The binder covered a largely helical surface of a MarR-family DNA-binding transcriptional regulator from Rhizobiaceae, where nonpolar and aromatic side chains lie among several arginines. It was a minibinder of 94 residues and three helices.

Target sequence: MSTLMDPPVDDTYRSLGYALKRAQQALRGHLDNQLRHIGLTTPQYSVLAGLEFSAGLSSADLARRAFVTPQTMQSIIATLERDGLIKRMAHPVRGRVLTTELTPKGRTALCAAHKIAGDAETIARNAVAPDNPEIIYAALLRIAEAMR

Starting binder sequence: SKEEEAAERFFKLIEKQIKFIFEDLFEEAEDEEDPEERKAELAEYKAEVDEKFESMKKAYREAVKAGDPEEAKALLKEIKRFHISFIYFNWLLN

A model of the two together, with the target as the first chain:
Amino acid sequence: MSTLMDPPVDDTYRSLGYALKRAQQALRGHLDNQLRHIGLTTPQYSVLAGLEFSAGLSSADLARRAFVTPQTMQSIIATLERDGLIKRMAHPVRGRVLTTELTPKGRTALCAAHKIAGDAETIARNAVAPDNPEIIYAALLRIAEAMR
Amino acid sequence: SKEEEAAERFFKLIEKQIKFIFEDLFEEAEDEEDPEERKAELAEYKAEVDEKFESMKKAYREAVKAGDPEEAKALLKEIKRFHISFIYFNWLLN
């Protein structure tokens, strides 16, 4: 009588870590591609989103909140200002400090970008069917917590 | 109602995500040159986010209490926008 062999294990092909990498890269690539159609990069979308709930911040304040260098944030802000999506204004009290606000064009672009992000979420949630996406979400959070 | 119960479950999910994101930011602050100053800045930032979210939830609950379903629906849409904006600000800069 032959012994039953354990199924072969190939952690390279079935690595949870590699699967997470592939999924994140695909989602990021999809967002990059869709946002490009409306003239935005994902970092630009991120900064516009931050300005929606943080009026009156300087680019330095935004950089600190986002844990990016001031140079990185200045580069993004400069492009957004050139494209008319934000405006910089003198601080009402500290006159040489510039604060950053969305323009009407910027708010319109942000709304379109939010739709793109929402559609991407829908694609991801539909892709796991028939599995329940809430179970997937909870499992991912458990993995994150275990690695802290 | 079912809609009100779903909205309250959604609020709890947002609360969880705010908590997780700030936990990560506070942990990253430990690597800063002055971790205590950085944590104080993050605490102020968290307080602003929490206050904005509490204000939006309060407005929604007041619209429900007033029997104004169109205002309640508009406020849920705003809360969804807030949630998405907070996530993508904290995620996509690298």

Every structure and binding effect described here was computed, and none was measured.

At the start, the binder's third helix lay against target Y45, S46, F53 and their neighbours. Its second helix met target R64, R65 and F67, and its first reached target F67, Y137 and R148. Each step made substitutions in the best binder so far, called the parent, and was compared with it.

## Step 1: E23D+I84R

Carrying E23D+I84R, the binder was probably no different in strength from the parent. The shorter D23 gave up a salt bridge to target R148, but also no longer sat near the like-charged target E145. In the third helix, R84 kept the contact with target H114 and added A117. These small exchanges may have balanced, and neither substitution was kept.

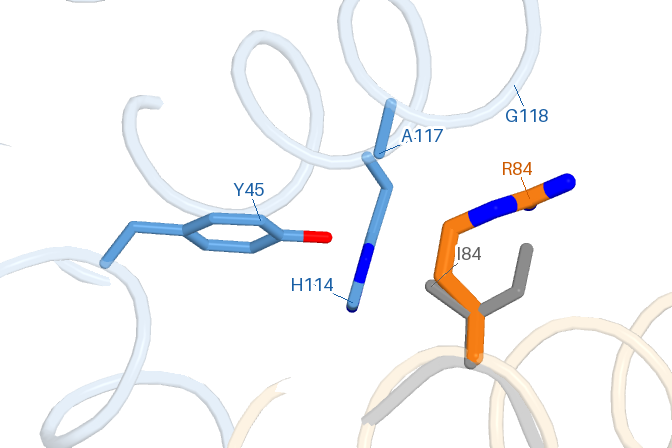
I84R near target Y45, H114 and A117, with the old side chain gray, the new one orange and target residues blue. Each close-up shows one of several predicted models, with close polar atoms joined by dashes; the discussion ignores those that don't recur across predictions.

## Step 2: E23D+W91F

For this binder, E23D+W91F was predicted to hinder binding. W91, near the end of the third helix, had rested on target L27 and L31, whereas the smaller F91 found no lasting contact. D23 still touched target R148 without a salt bridge. Since E23D had appeared in a neutral pair, the lost tryptophan was the likelier cause. The parent stayed.

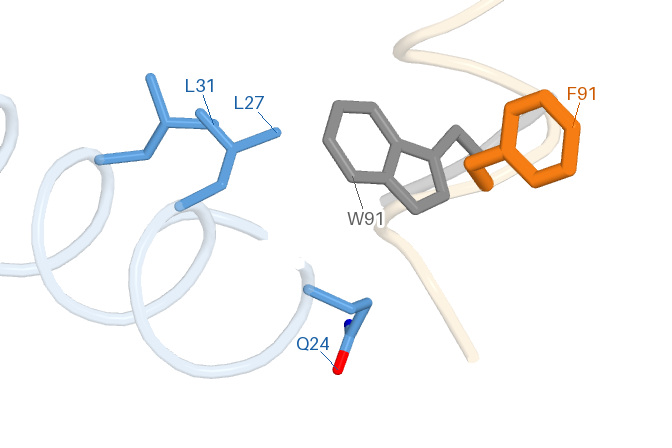
W91F beside target Q24, L27 and L31.

## Step 3: R38E+F89L

The computed effect of R38E+F89L on binding was strongly negative. In the parent, R38 hydrogen-bonded to the backbone of target R64, and the F89 ring sat among target G50, F53, L62, R65 and A66. The variant could not be placed reliably on the target, so the damage could not be traced to either substitution. Both were discarded.

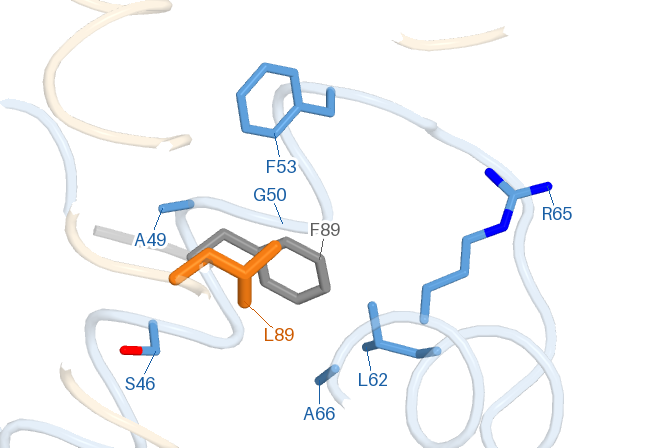
F89L among target G50, F53, L62, R65 and A66.

## Step 4: F89L+L92R

After F89L+L92R, the binder was expected to hold the target far more loosely than the parent did. Again no dependable binding geometry emerged. Leucine may have underfilled the space around F89, while R92 put a positive charge where L92 had lain against target R28, T42 and Y45. The pair was dropped.

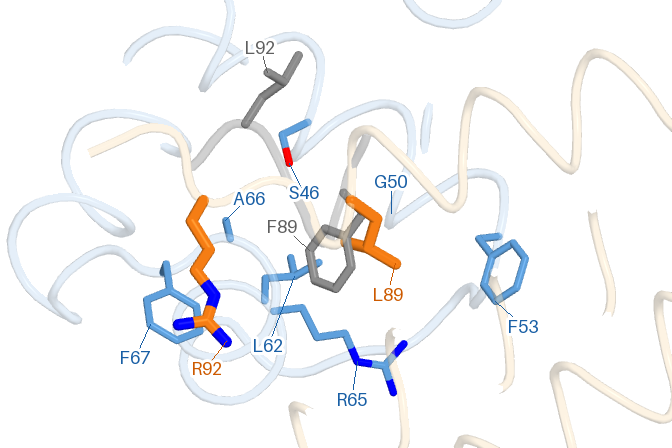
F89L+L92R with target S46, F53, R65, A66 and F67.

## Step 5: Y88I+N94Q

Carrying Y88I+N94Q, the binder was probably stronger than the parent. I88 gave up the tyrosine's contact with target A117, kept Y45 and settled against S46 and A49. The terminal Q94 only grazed the target. Binder L92 gained target L31 and binder R81 gained target E52, suggesting that the third helix seated more snugly. This variant became the parent.

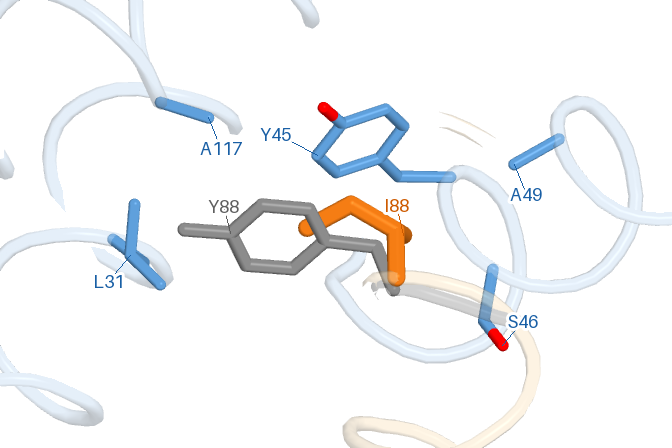
Y88I near target Y45, S46, A49 and A117.

## Step 6: L25V+Y45D

For this binder, L25V+Y45D was predicted to hinder binding. V25, in the first helix, still touched target F67, and D45, in the second, even formed a salt bridge with target R65. The contacts did not explain the decline, although both side chains were smaller and perhaps buried less surface. Neither was retained.

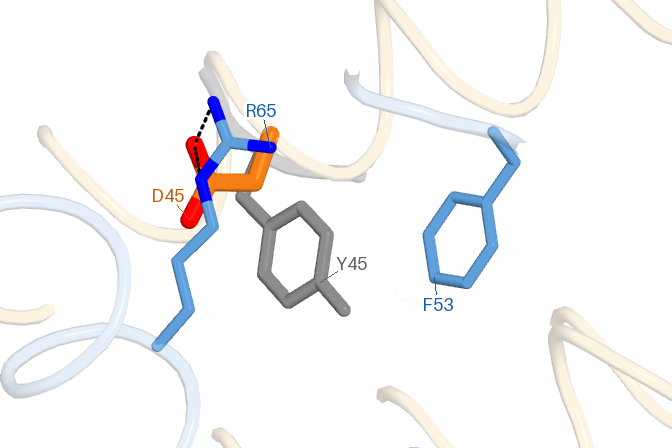
Binder Y45D beside target F53 and R65.

## Step 7: W91F+L92A

The modelled effect of W91F+L92A on binding was negative. Together, W91 and L92 had covered target L27, R28, L31, T42 and Y45. Their smaller replacements merely brushed the surface, and the backbone hydrogen bond to target R28 disappeared. This patch seemed to need bulky nonpolar side chains, and the parent stood.

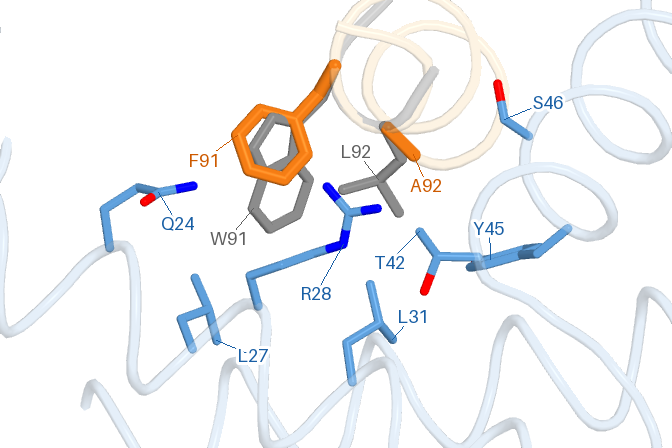
W91F+L92A facing target L27, R28, L31, T42 and Y45.

## Step 8: E41I+K52Q

After E41I+K52Q, the binder was expected to hold on about as tightly as the parent did. In the second helix, I41 replaced a salt bridge to target R64 with simple packing, while Q52 added a hydrogen bond to the backbone of target F53. One polar contact may have compensated for the other. The pair was not carried forward.

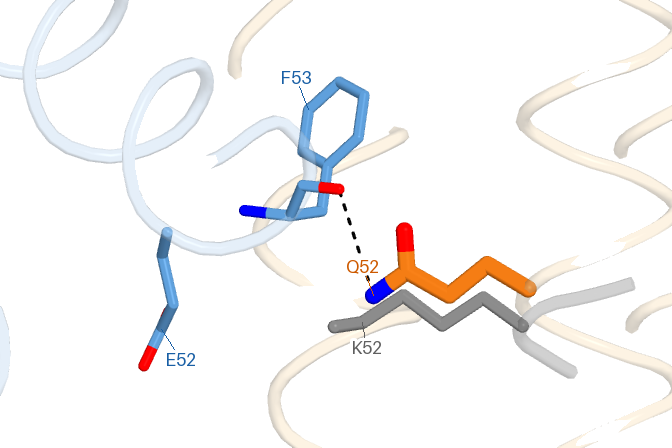
Binder K52Q beside target E52 and F53.

## Step 9: Q17V+S85L

Carrying Q17V+S85L, the binder was probably weaker than the parent. V17 could not make the glutamine's hydrogen bond to target Y137. L85 still touched target A49, E52 and F53, but lacked the serine's hydrogen bonds to E52 and H114. Binder R81 and F89 also lost contacts, so leucine may have crowded the site. Both substitutions were rejected.

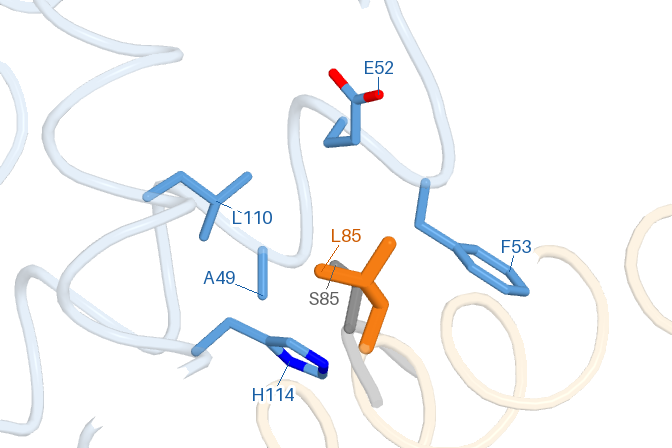
S85L among target A49, E52, F53 and H114.

## Step 10: F86D+L92E

For this binder, F86D+L92E was predicted to hinder binding severely. D86 lost most of the ring's contact with target F53. E92 formed a salt bridge with target R28 but left L31 and Y45, and binder W91 also came away from target L31. The new ion pair apparently could not repay the lost nonpolar packing, so the parent remained.

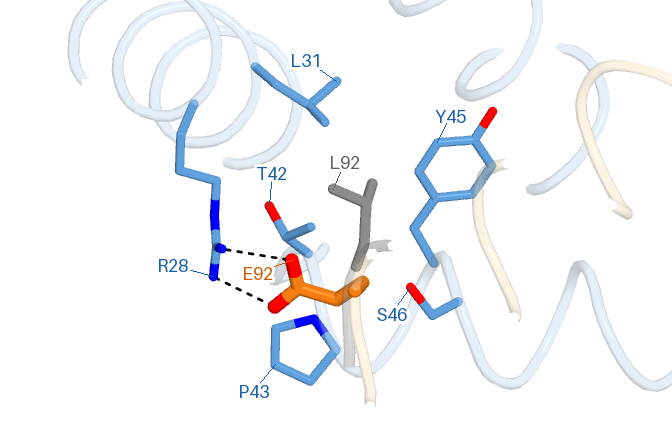
L92E near target R28, L31, T42 and Y45.

## Step 11: E27I+E41S

The computed effect of E27I+E41S on binding was neutral. E27 had formed a salt bridge with target R148, and E41 with target R64, whereas their replacements hardly reached those arginines. Such bridges may be worth little at the edge of an interface, where water competes for the charges. Neither substitution was adopted.

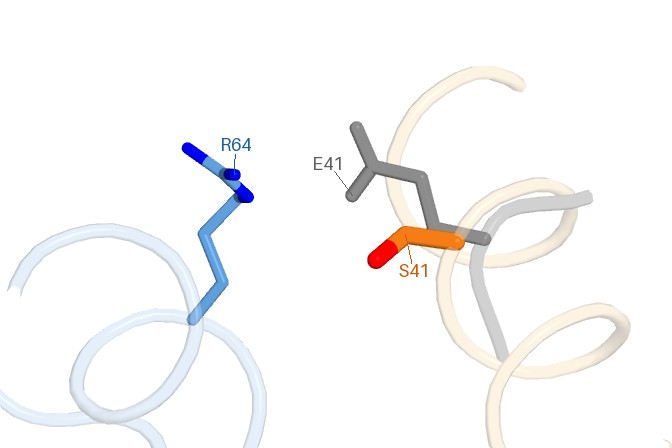
E41S beside target R64.

## Step 12: E27Q+I84L

After E27Q+I84L, the binder was expected to hold on more tightly than the parent did. Q27 exchanged the salt bridge to target R148 for a hydrogen bond, and L84 lay on target H114 as isoleucine had. These contacts offered no clear explanation, though leucine generally suits a helix better than isoleucine. Both substitutions entered the parent.

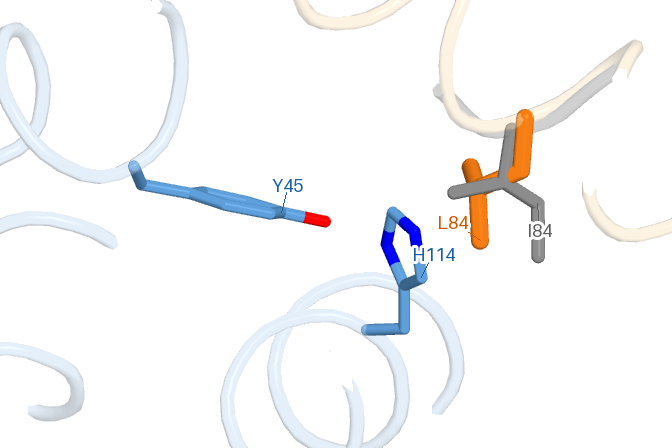
I84L near target Y45 and H114.

## Step 13: F82M+S85T

Carrying F82M+S85T, the binder was probably no different in strength from the parent. M82 stayed on target F53 and also reached E52. T85 remained against target A49 but lost the hydrogen bonds to E52 and H114. Those bonds therefore looked dispensable or replaceable, which pointed toward leucine's bulk or Q17V as the trouble in step 9. The parent was unchanged.

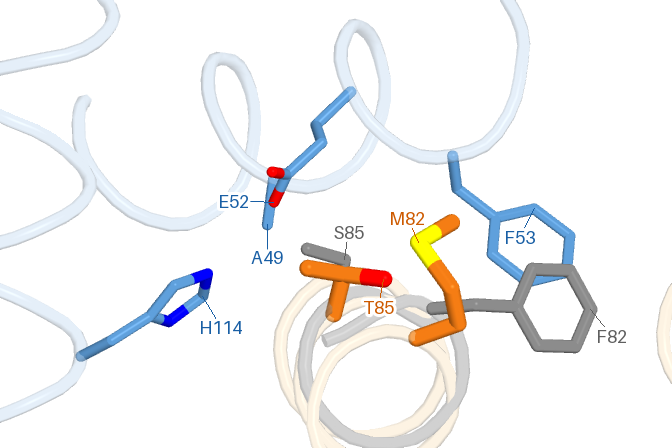
F82M+S85T near target A49, E52, F53 and H114.

## Step 14: Q27M+L93I

For this binder, Q27M+L93I was predicted to be binding-neutral. M27 lost the hydrogen bond to target R148. At the end of the third helix, I93 kept target A66 and gave up P43 and V68, but gained packing and a backbone hydrogen bond at S46. The gains and losses plausibly cancelled, and the pair was set aside.

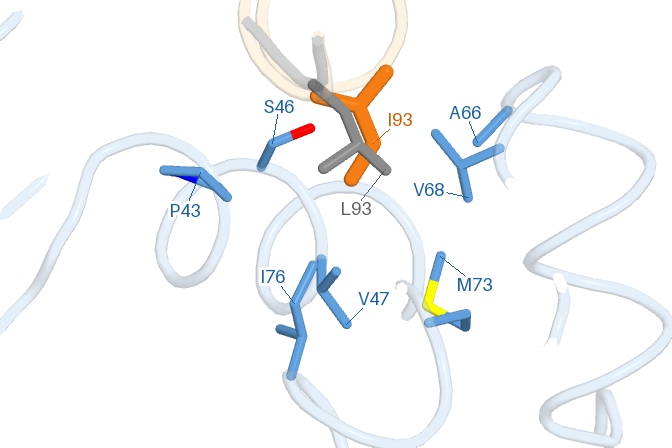
L93I near target P43, S46, A66 and V68.

## Step 15: E28M+L93M

The modelled effect of E28M+L93M on binding was positive. M28, in the first helix, offered target F67 a nonpolar partner in place of an acid. M93 kept target P43, A66 and V68 and added S46 and V47, although binder I88 lost its hold on S46. Either flexible methionine could have improved the fit, and both were carried forward.

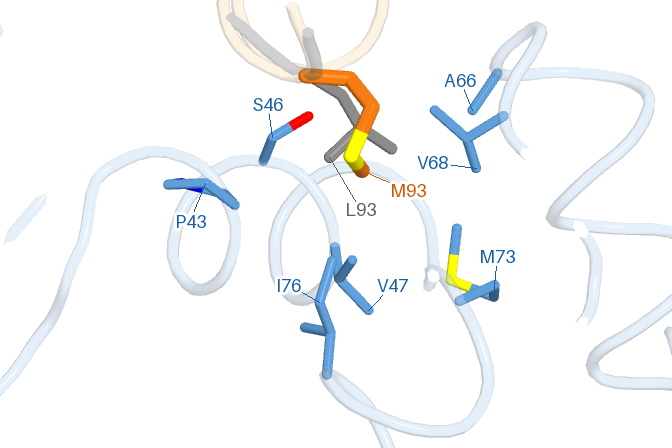
L93M among target P43, S46, V47, A66 and V68.

## Step 16: F89Q+L92E

After F89Q+L92E, the binder was expected to hold on far more loosely than the parent did. Of the residues around the former ring, Q89 retained only target G50. E92 again paired with target R28 while leaving L31 and Y45, and binder M93 slipped off target S46, A66 and V68. Polar side chains seemed to unseat this end of the helix, and both were discarded.

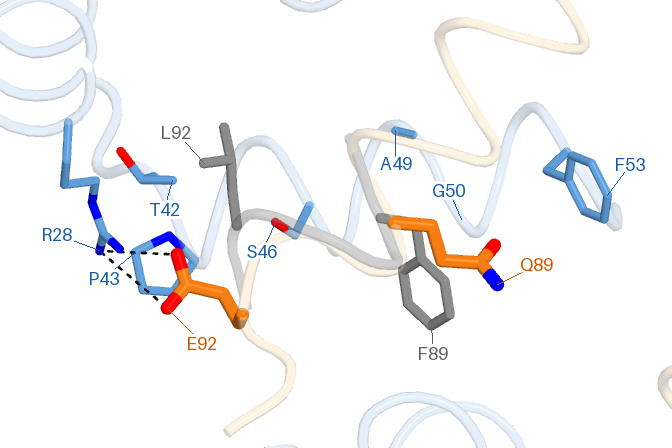
F89Q+L92E with target R28, P43, S46, G50 and F53.

## Step 17: L25K+R38Y

Carrying L25K+R38Y, the binder was probably stronger than the parent. K25 stayed against target F67 and added a hydrogen bond to the backbone of R65. Y38 preserved the hydrogen bond to the backbone of target R64 and lay against both R64 and F67, without the arginine's like charge. Either change could have helped, and this variant became the parent.

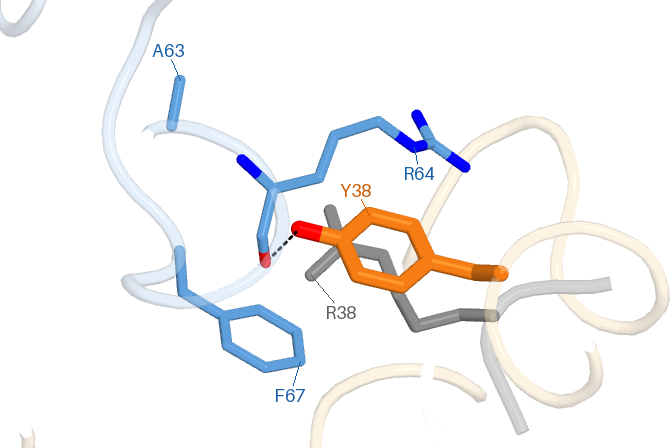
R38Y beside target A63, R64 and F67.

## Step 18: Q17R+A29G

For this binder, Q17R+A29G was predicted to hinder binding greatly. R17 kept the hydrogen bond to target Y137, and G29 lost only a faint touch on target F67. However, binder Y38 came away from target R64, and binder L42 from target F67. Glycine may have loosened the first helix and shifted the second, though its effect was not isolated. The pair was dropped.

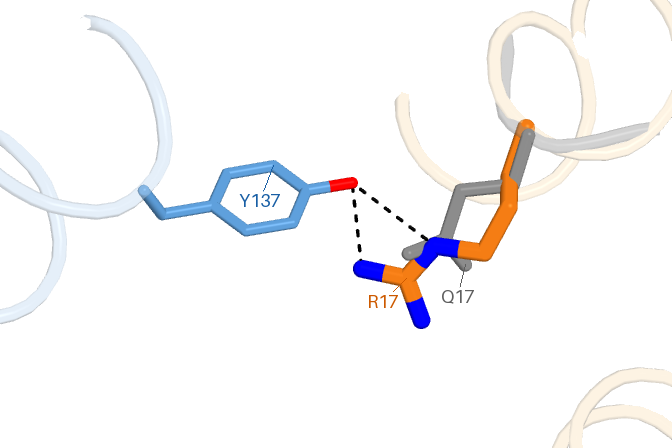
Q17R beside target Y137.

## What the predictions favored

The best binder came from step 17 and was predicted to bind far better than the starting one, with a confidently modelled interface. It carried L25K+E27Q+E28M+R38Y+I84L+Y88I+L93M+N94Q.

Final binder sequence: SKEEEAAERFFKLIEKQIKFIFEDKFQMAEDEEDPEEYKAELAEYKAEVDEKFESMKKAYREAVKAGDPEEAKALLKEIKRFHLSFIIFNWLMQ

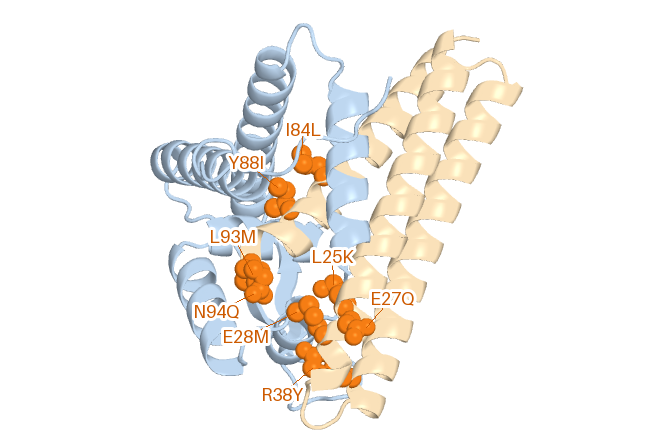
The final complex, with the target pale blue, the binder pale orange and side chains that differ from the start as orange spheres.

Because substitutions came in pairs, preferences at single positions remained inferences. The predictions favored a nonpolar end to the binder's third helix. F89 sat among target G50, L62, R65 and A66, while W91 and L92 together covered target L27, R28 and L31. The compact I88 met target Y45 and A49, and the long M93 reached target P43, V47, V68, M73 and I76. Nearby, a small side chain suited binder position 85, and leucine at 84 lay on target H114.

Around target R64, R65 and F67, the predictions favored binder K25, M28 and Y38, which combined packing on the F67 ring with hydrogen bonds to the target backbone. The outer salt bridges to target R64 and R148 appeared to matter less.

The changes to avoid, as modelled, were smaller or polar side chains at binder positions 89 and 92, a smaller ring at 91, and possibly an acid at 86, bulk at 85 or glycine at 29. A new salt bridge did not appear to make up for lost nonpolar packing.